# Designing a minibinder against a Fluviicola DUF4476 protein

Target, a DUF4476 domain-containing protein from Fluviicola: MKNFYITFALVLLTSTLGHASEFILRVQGNGQYIVSASNQTQTNTYNTYQFYNLYGGSTQVKVVSKWNKQIIFKNTVSIPNESQVVAELDPYGNMTIISTNPLSNSSNGWGENVGSVNYGNSGNHCGTVSNNQNGYYQGQNTSNVYFNQFLSTLKNESFDSNRLKNAKVYAANTNLSANQIKEIASTFTFDSNRLDWAKSAYSSCFDKGNYFLLQNTFTFSSNYSDLQSFISTQ

Starting binder, 79 residues: SNLSREQQIRRARNILRILKNSIKILKARIEELQEEKASLDPDNPKDRKDIEEAEAKIKKYERIIQSWEEEIKVIKKEL

Co-folded model of the target and the binder:
Amino acid sequence: MKNFYITFALVLLTSTLGHASEFILRVQGNGQYIVSASNQTQTNTYNTYQFYNLYGGSTQVKVVSKWNKQIIFKNTVSIPNESQVVAELDPYGNMTIISTNPLSNSSNGWGENVGSVNYGNSGNHCGTVSNNQNGYYQGQNTSNVYFNQFLSTLKNESFDSNRLKNAKVYAANTNLSANQIKEIASTFTFDSNRLDWAKSAYSSCFDKGNYFLLQNTFTFSSNYSDLQSFISTQ
Amino acid sequence: SNLSREQQIRRARNILRILKNSIKILKARIEELQEEKASLDPDNPKDRKDIEEAEAKIKKYERIIQSWEEEIKVIKKEL
């Protein structure tokens, strides 16, 4: 664990002080735009804009048409520390987050925000929050080895019913992070099983404040709303 | 701003990699939506709503994929 932290810190120091993030935005259409994120402003011939060295877990993004100076998009976009966020902006000012991938050894970016988080041009509400850094490094390496072995057994199961049964037994005997509960939820094929799992695992979660991370595991928003209602009664 | 030719090529290759990987993610999500939609009963009113949401998401992702495939062609022509 200590060697991992030292290597990780040295890599980040060669790039920037602290853990930087990246934002890649594709703007749909044939227009030319002026795109700003934090203190960086770009114009580009490809309509794909790359921003590096972002900090703070979120960034104000502004997109202006060069043609008529119209503001196409202006909102705060969640760009978690140590992550790469890829997004598309449509001509109507709607931003779709395509992916949020870790820039570190931690692999929690697959499918985190694919199609489940959208930003409008007015007062958008980003549900994405960077993981709480408190203490998760101290237990994570040993837990991650056994957890990854368990996760592999779930992925090899042919039926969701067996996955759900095995996951519930595991949660009954293990304290889990919200991110680990999310990773298990992603192994299920159907939202009904993801929801059942998420409800069952809540009592075993040691960082319940991060349960919002499960939002993007659901195919249908109604099932996440059901989970939120469940949590409110606990 | 004024990037060198080598920097422009490196930037373009990085954009290509990101776009191609994102298309893979969206295609996998479409397949998951198709499978989950197929498990639903169109005669059940709740399921009908979920089917409509899945269809809207599939259409949106297909449009994004098509747009990004066109951008890849443009970038490849300039390399």

The binder lays two helices across the target. Its I15, I18, L26, I64 and W68 cover a face of target strands, where nonpolar I24, V86 and I98 lie alongside charged R26 and E88. At one end, binder I75 and E78 meet target Y46. At the other, residues around the binder's connecting loop meet target F190, T219 and F220.

All structures and effects on binding here are computed, not measured. Each candidate is made from the best design so far, called the parent, and compared with it.

## Helix 1 and the connecting loop

Mutant R29I/L40K has greatly diminished predicted binding. In the parent, binder R29 on helix 1 lies near the like-charged target R194, and binder L40 in the loop rests against target F220. The changes remove a possible repulsion but put a charge where leucine meets an aromatic ring. The candidate cannot be placed reliably on the target, and neither change can be blamed alone. Both are dropped.

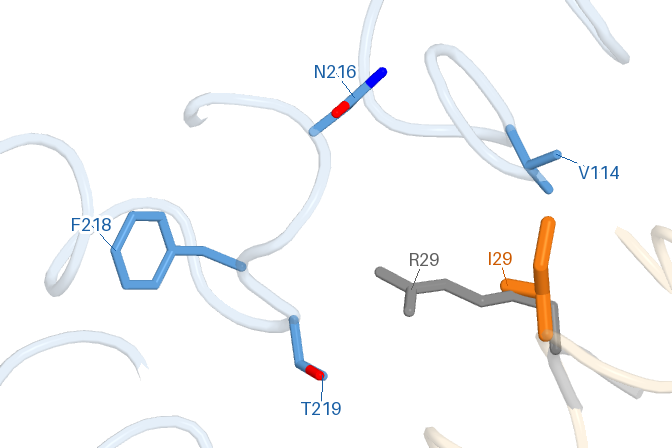
R29I laid onto the parent's pose near target V114, N216, F218 and T219, with the old side chain gray, the new one orange and target residues blue. Here and below, any dashes link polar atoms that lie close in one sampled model; the text goes by what most predictions agree on, which may be fewer bonds.

Of the parent and the S22A variant, the better predicted binder is the parent, which stays. Binder position 22 on helix 1 only grazes target V86 and I98, as either serine or alanine. Removing a hydroxyl beside nonpolar residues looks harmless, and the contacts do not explain the loss.

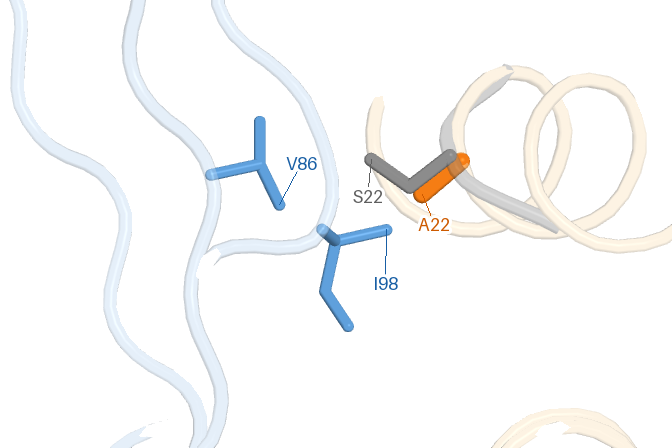
S22A beside target V86 and I98.

## Helix 2 and the target's F190 and G115 regions

Bearing D50N, the binder is expected to bind with about the same strength. Binder D50 on helix 2 lies against target F220, whereas the neutral asparagine meets target F190 and hydrogen-bonds to S192. The pose shifts, and binder E36 trades a hydrogen bond to the target D191 backbone for one to T189. Gains and losses may cancel, and the change is not kept.

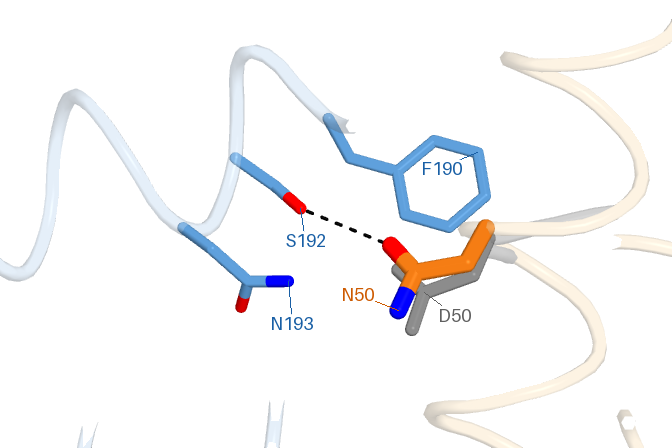
D50N with target F190, S192 and N193, the old binder laid onto the new pose.

The predicted consequence of Y61L is strengthened binding. Binder Y61 on helix 2 sits against target G115, while the smaller leucine just brushes V114. Elsewhere, binder R29 gains a hydrogen bond to target T219 as binder L33 loses touch with it, and binder E71 moves from target Y46 to N47 and the T48 backbone. Removing the bulky ring may let the helices settle better. This candidate becomes the parent.

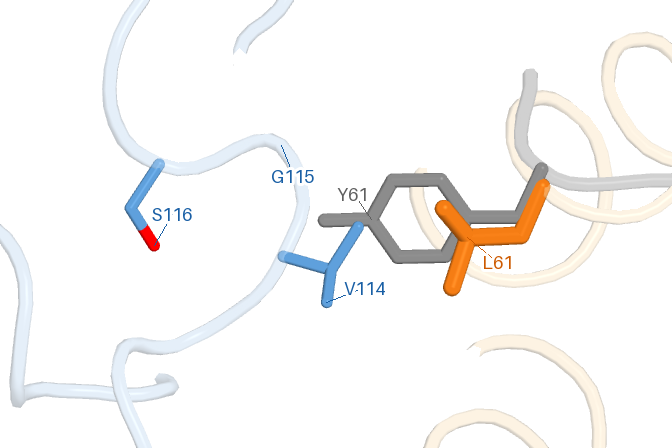
Y61L near target V114, G115 and S116.

## The middle of both helices

With I25T/E36M, the binder is predicted to be on par with the parent. On helix 1, binder I25 skims target S99, N101 and V114, and threonine makes no lasting contact. Methionine at binder position 36 keeps the glutamate's contacts with target F190, T219 and F220. It sheds a like charge near target D191 but also the hydrogen bonds to T219 and the D191 backbone, possibly an even trade. Neither change is kept.

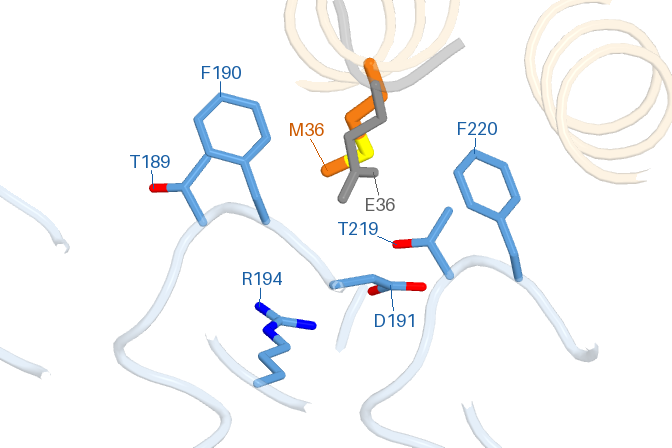
E36M among target T189, F190, D191, R194, T219 and F220.

Modelled affinity after S22A, now made on the Y61L parent, is sharply reduced. Binder S22 lightly touches target V86 and I98, and alanine retains only the touch on I98. So small a difference does not account for the drop, though losses on both parents suggest a role for the hydroxyl that the contacts miss. Serine stays.

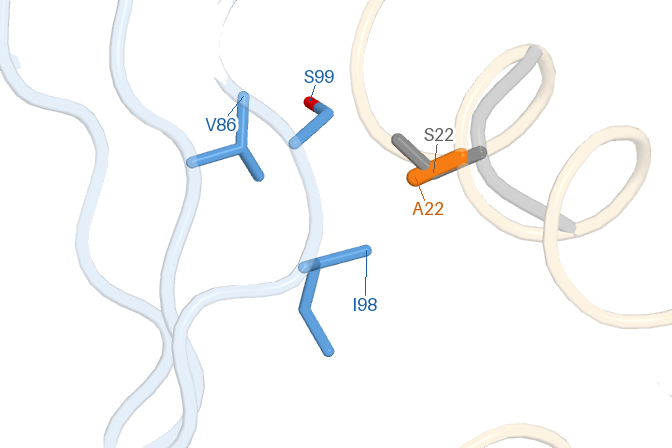
S22A with target V86, I98 and S99.

Mutant I25T has roughly preserved binding in the prediction. The smaller, more polar side chain again gives up faint contacts with target S99, N101 and V114. Meanwhile, binder R11 gains a hydrogen bond to target Q42, and binder I15 reaches target Q50. The isoleucine at position 25 appears to contribute little, and the parent is unchanged.

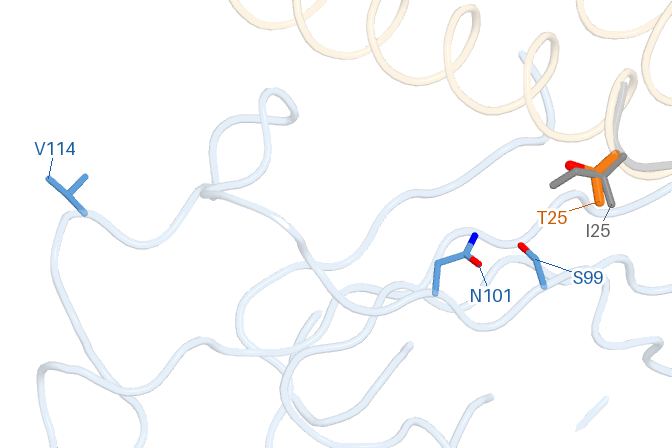
I25T near target S99, N101 and V114.

Between the parent and the K57M variant, the prediction favors the parent. Binder K57 on helix 2 donates a hydrogen bond to the backbone of target T219. Methionine has similar reach but no donor, and hardly meets that residue. The pose shifts, with binder L40 moving from target F220 to F190. The lysine may help hold this end in register, and it is retained.

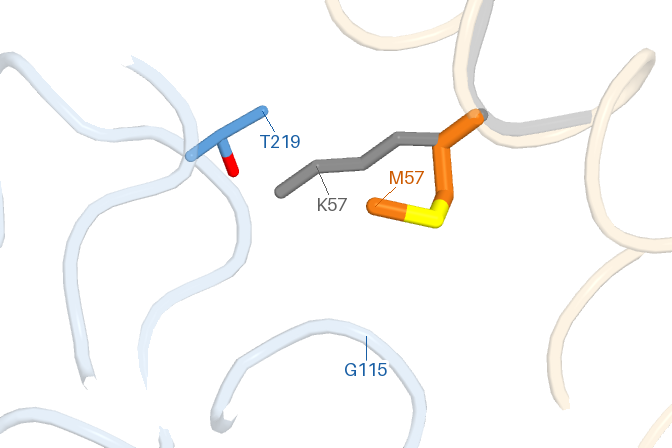
K57M with target G115 and T219, the old binder laid onto the new pose.

Bearing R29A, the binder is expected to bind far less strongly. In this parent, binder R29 lies along target N113 and V114 and hydrogen-bonds to N113 and T219. Alanine has neither the length nor the polar tip for this, and no dependable pose emerges. The arginine stays, and its removal may also have contributed to the R29I/L40K result.

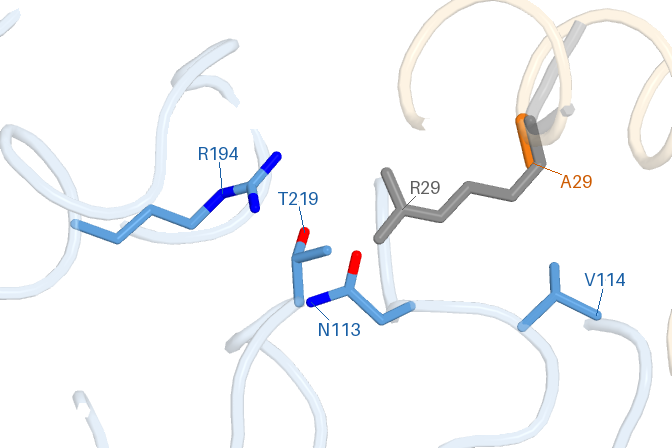
R29A laid onto the parent's pose beside target N113, V114, R194 and T219.

## The strand face and the Y46 loop

The computed consequence of A12L/I15Y is much weaker binding. Early in helix 1, binder A12 just reaches target Y46, and binder I15 nestles against target Y46 and T48. Both changes add bulk, so crowding is plausible, but the candidate's placement is too uncertain to show it or to single out either change. Both are discarded.

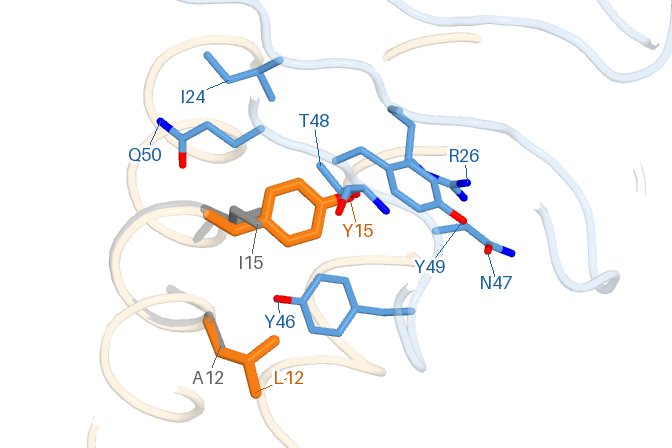
A12L/I15Y laid onto the parent's pose with target I24, R26, Y46, N47, T48, Y49 and Q50.

Predicted affinity after D50N/W68F is improved. Binder position 50 exchanges contact with target F220 and a hydrogen bond to S222 for contact with F190 and a hydrogen bond to S192. Further along helix 2, binder W68 covers target R26, V86, E88 and I98 and hydrogen-bonds to E88. Phenylalanine, smaller and without a donor, keeps only the packing against R26 and E88.

The pose shifts, bringing binder I64 against target T96 and taking binder E36 away from the like-charged target D191. D50N alone is neutral on the starting design, which hints that the smaller ring matters, but W68F is never tested alone. Both changes pass into the new parent.

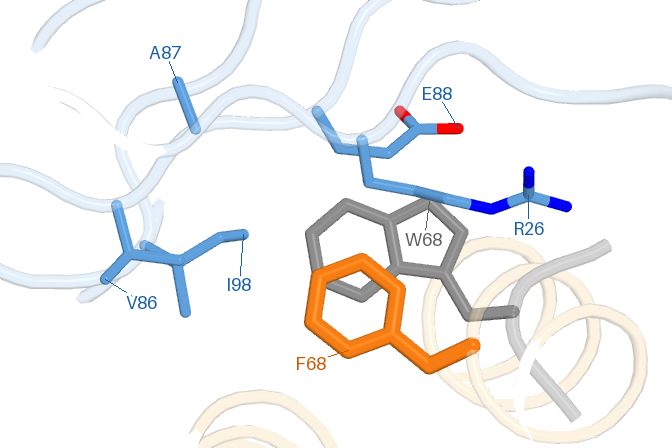
W68F with target R26, V86, A87, E88 and I98.

E71Y is predicted to make a far poorer binder than the parent. Binder E71 on helix 2 forms a salt bridge with target R26 and hydrogen-bonds to the N47 and T48 backbone and the T48 side chain. A bulky, uncharged tyrosine is unlikely to reproduce this carboxylate network, and the candidate finds no convincing pose. Glutamate stays.

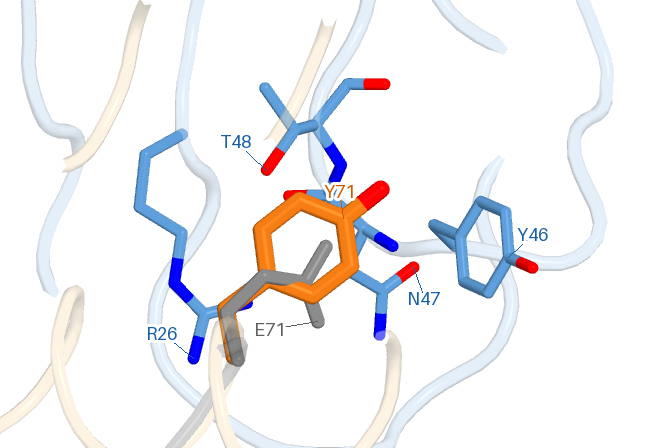
E71Y laid onto the parent's pose beside target R26, Y46, N47 and T48.

Mutant N14H shows greatly diminished computed binding. The amide of binder N14 on helix 1 hydrogen-bonds to target Q50 and Y52. Histidine can also form hydrogen bonds, but its larger ring presents them in a different geometry that may not fit here. There is no trustworthy pose to confirm this, and the change is dropped.

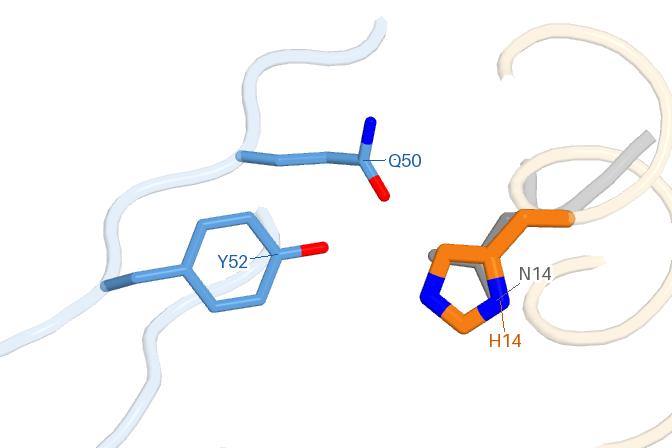
N14H laid onto the parent's pose near target Q50 and Y52.

## The flank around target V114 and D191

Of the parent and the R29E variant, the parent is by far the better predicted binder, and it stays. Binder R29 now simply leans on target V114, and the glutamate variant has no well-defined placement. That contact hardly explains so large a loss. Together with the isoleucine and alanine candidates, the result suggests that arginine's length or positive charge matters beyond any particular hydrogen bond.

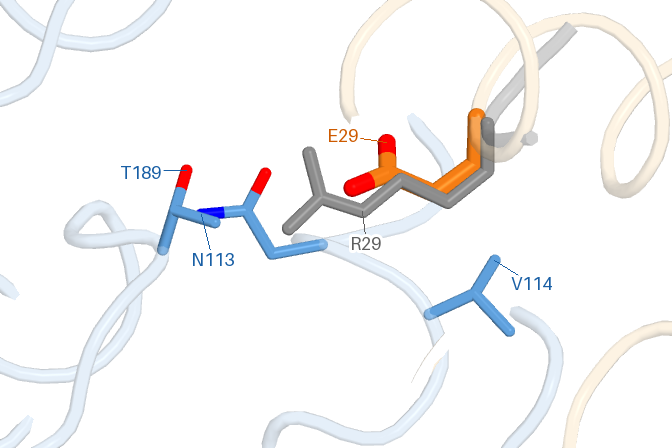
R29E laid onto the parent's pose with target N113, V114 and T189.

Bearing E53M, the binder is predicted to bind more strongly. Binder E53 on helix 2 contacts target F190 and F220 and hydrogen-bonds to the D191 backbone, which puts its charge near the D191 carboxylate. Methionine makes no persistent target contact, but the pose shifts and binder F68 now reaches target I98. Relief of repulsion and better seating on the strands may outweigh the lost contacts. The change is kept.

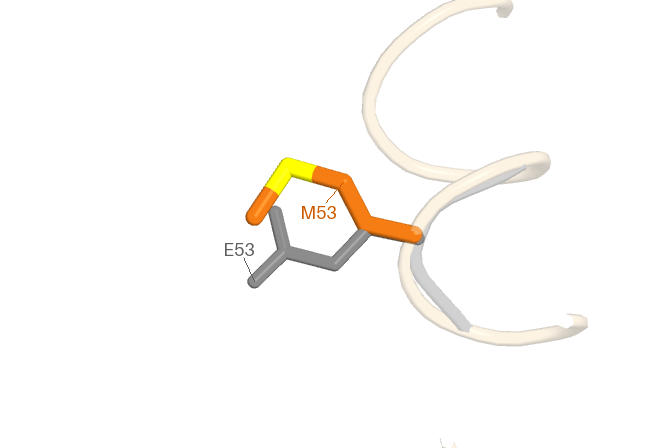
E53M, with the old binder laid onto the new pose and no target residue close enough to draw.

## The whole interface

The best design overall is D50N/E53M/Y61L/W68F. It has a confidently modelled interface and is predicted to bind far better than the start.

Final binder: SNLSREQQIRRARNILRILKNSIKILKARIEELQEEKASLDPDNPKDRKNIEMAEAKIKKLERIIQSFEEEIKVIKKEL

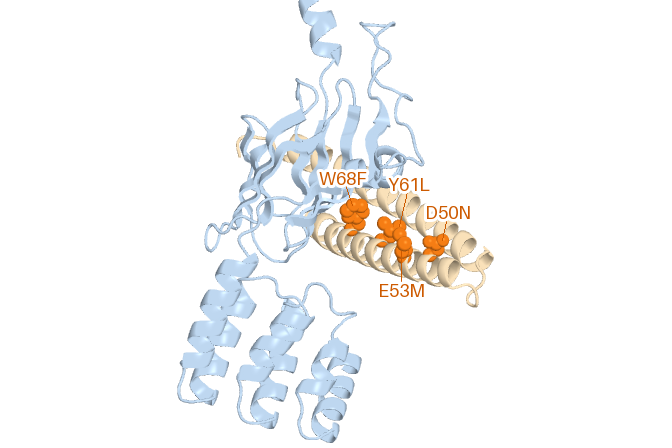
The final complex, with the target pale blue, the binder pale orange and side chains that differ from the start as orange spheres.

The predictions favor a binder seated on the strand face through nonpolar side chains of moderate size. Binder I18 covers target I24 and V86, binder L26, I64 and F68 gather around target I98, and binder I15 and I75 meet target Y46.

Around this core they favor specific polar partners: a carboxylate at binder 71 for target R26, N47 and T48, and a small amide at binder 14 for target Q50. Binder K60, R63, S67 and E78 add polar contacts, though no candidate tests them. Binder S22, R29 and K57 are also preferred to the replacements tried, even though they are not among the final design's main contacts.

Near target D191, the predictions lean toward uncharged residues, most clearly methionine at binder 53, with asparagine at 50 at least tolerated. Leucine is favored over tyrosine at binder 61, while 25 and 36 appear tolerant of the changes tried. The predictions argue against enlarging binder 12 and 15 together, putting the tested rings at 14 or 71, removing the hydroxyl at 22, or giving up the long basic side chains at 29 and 57.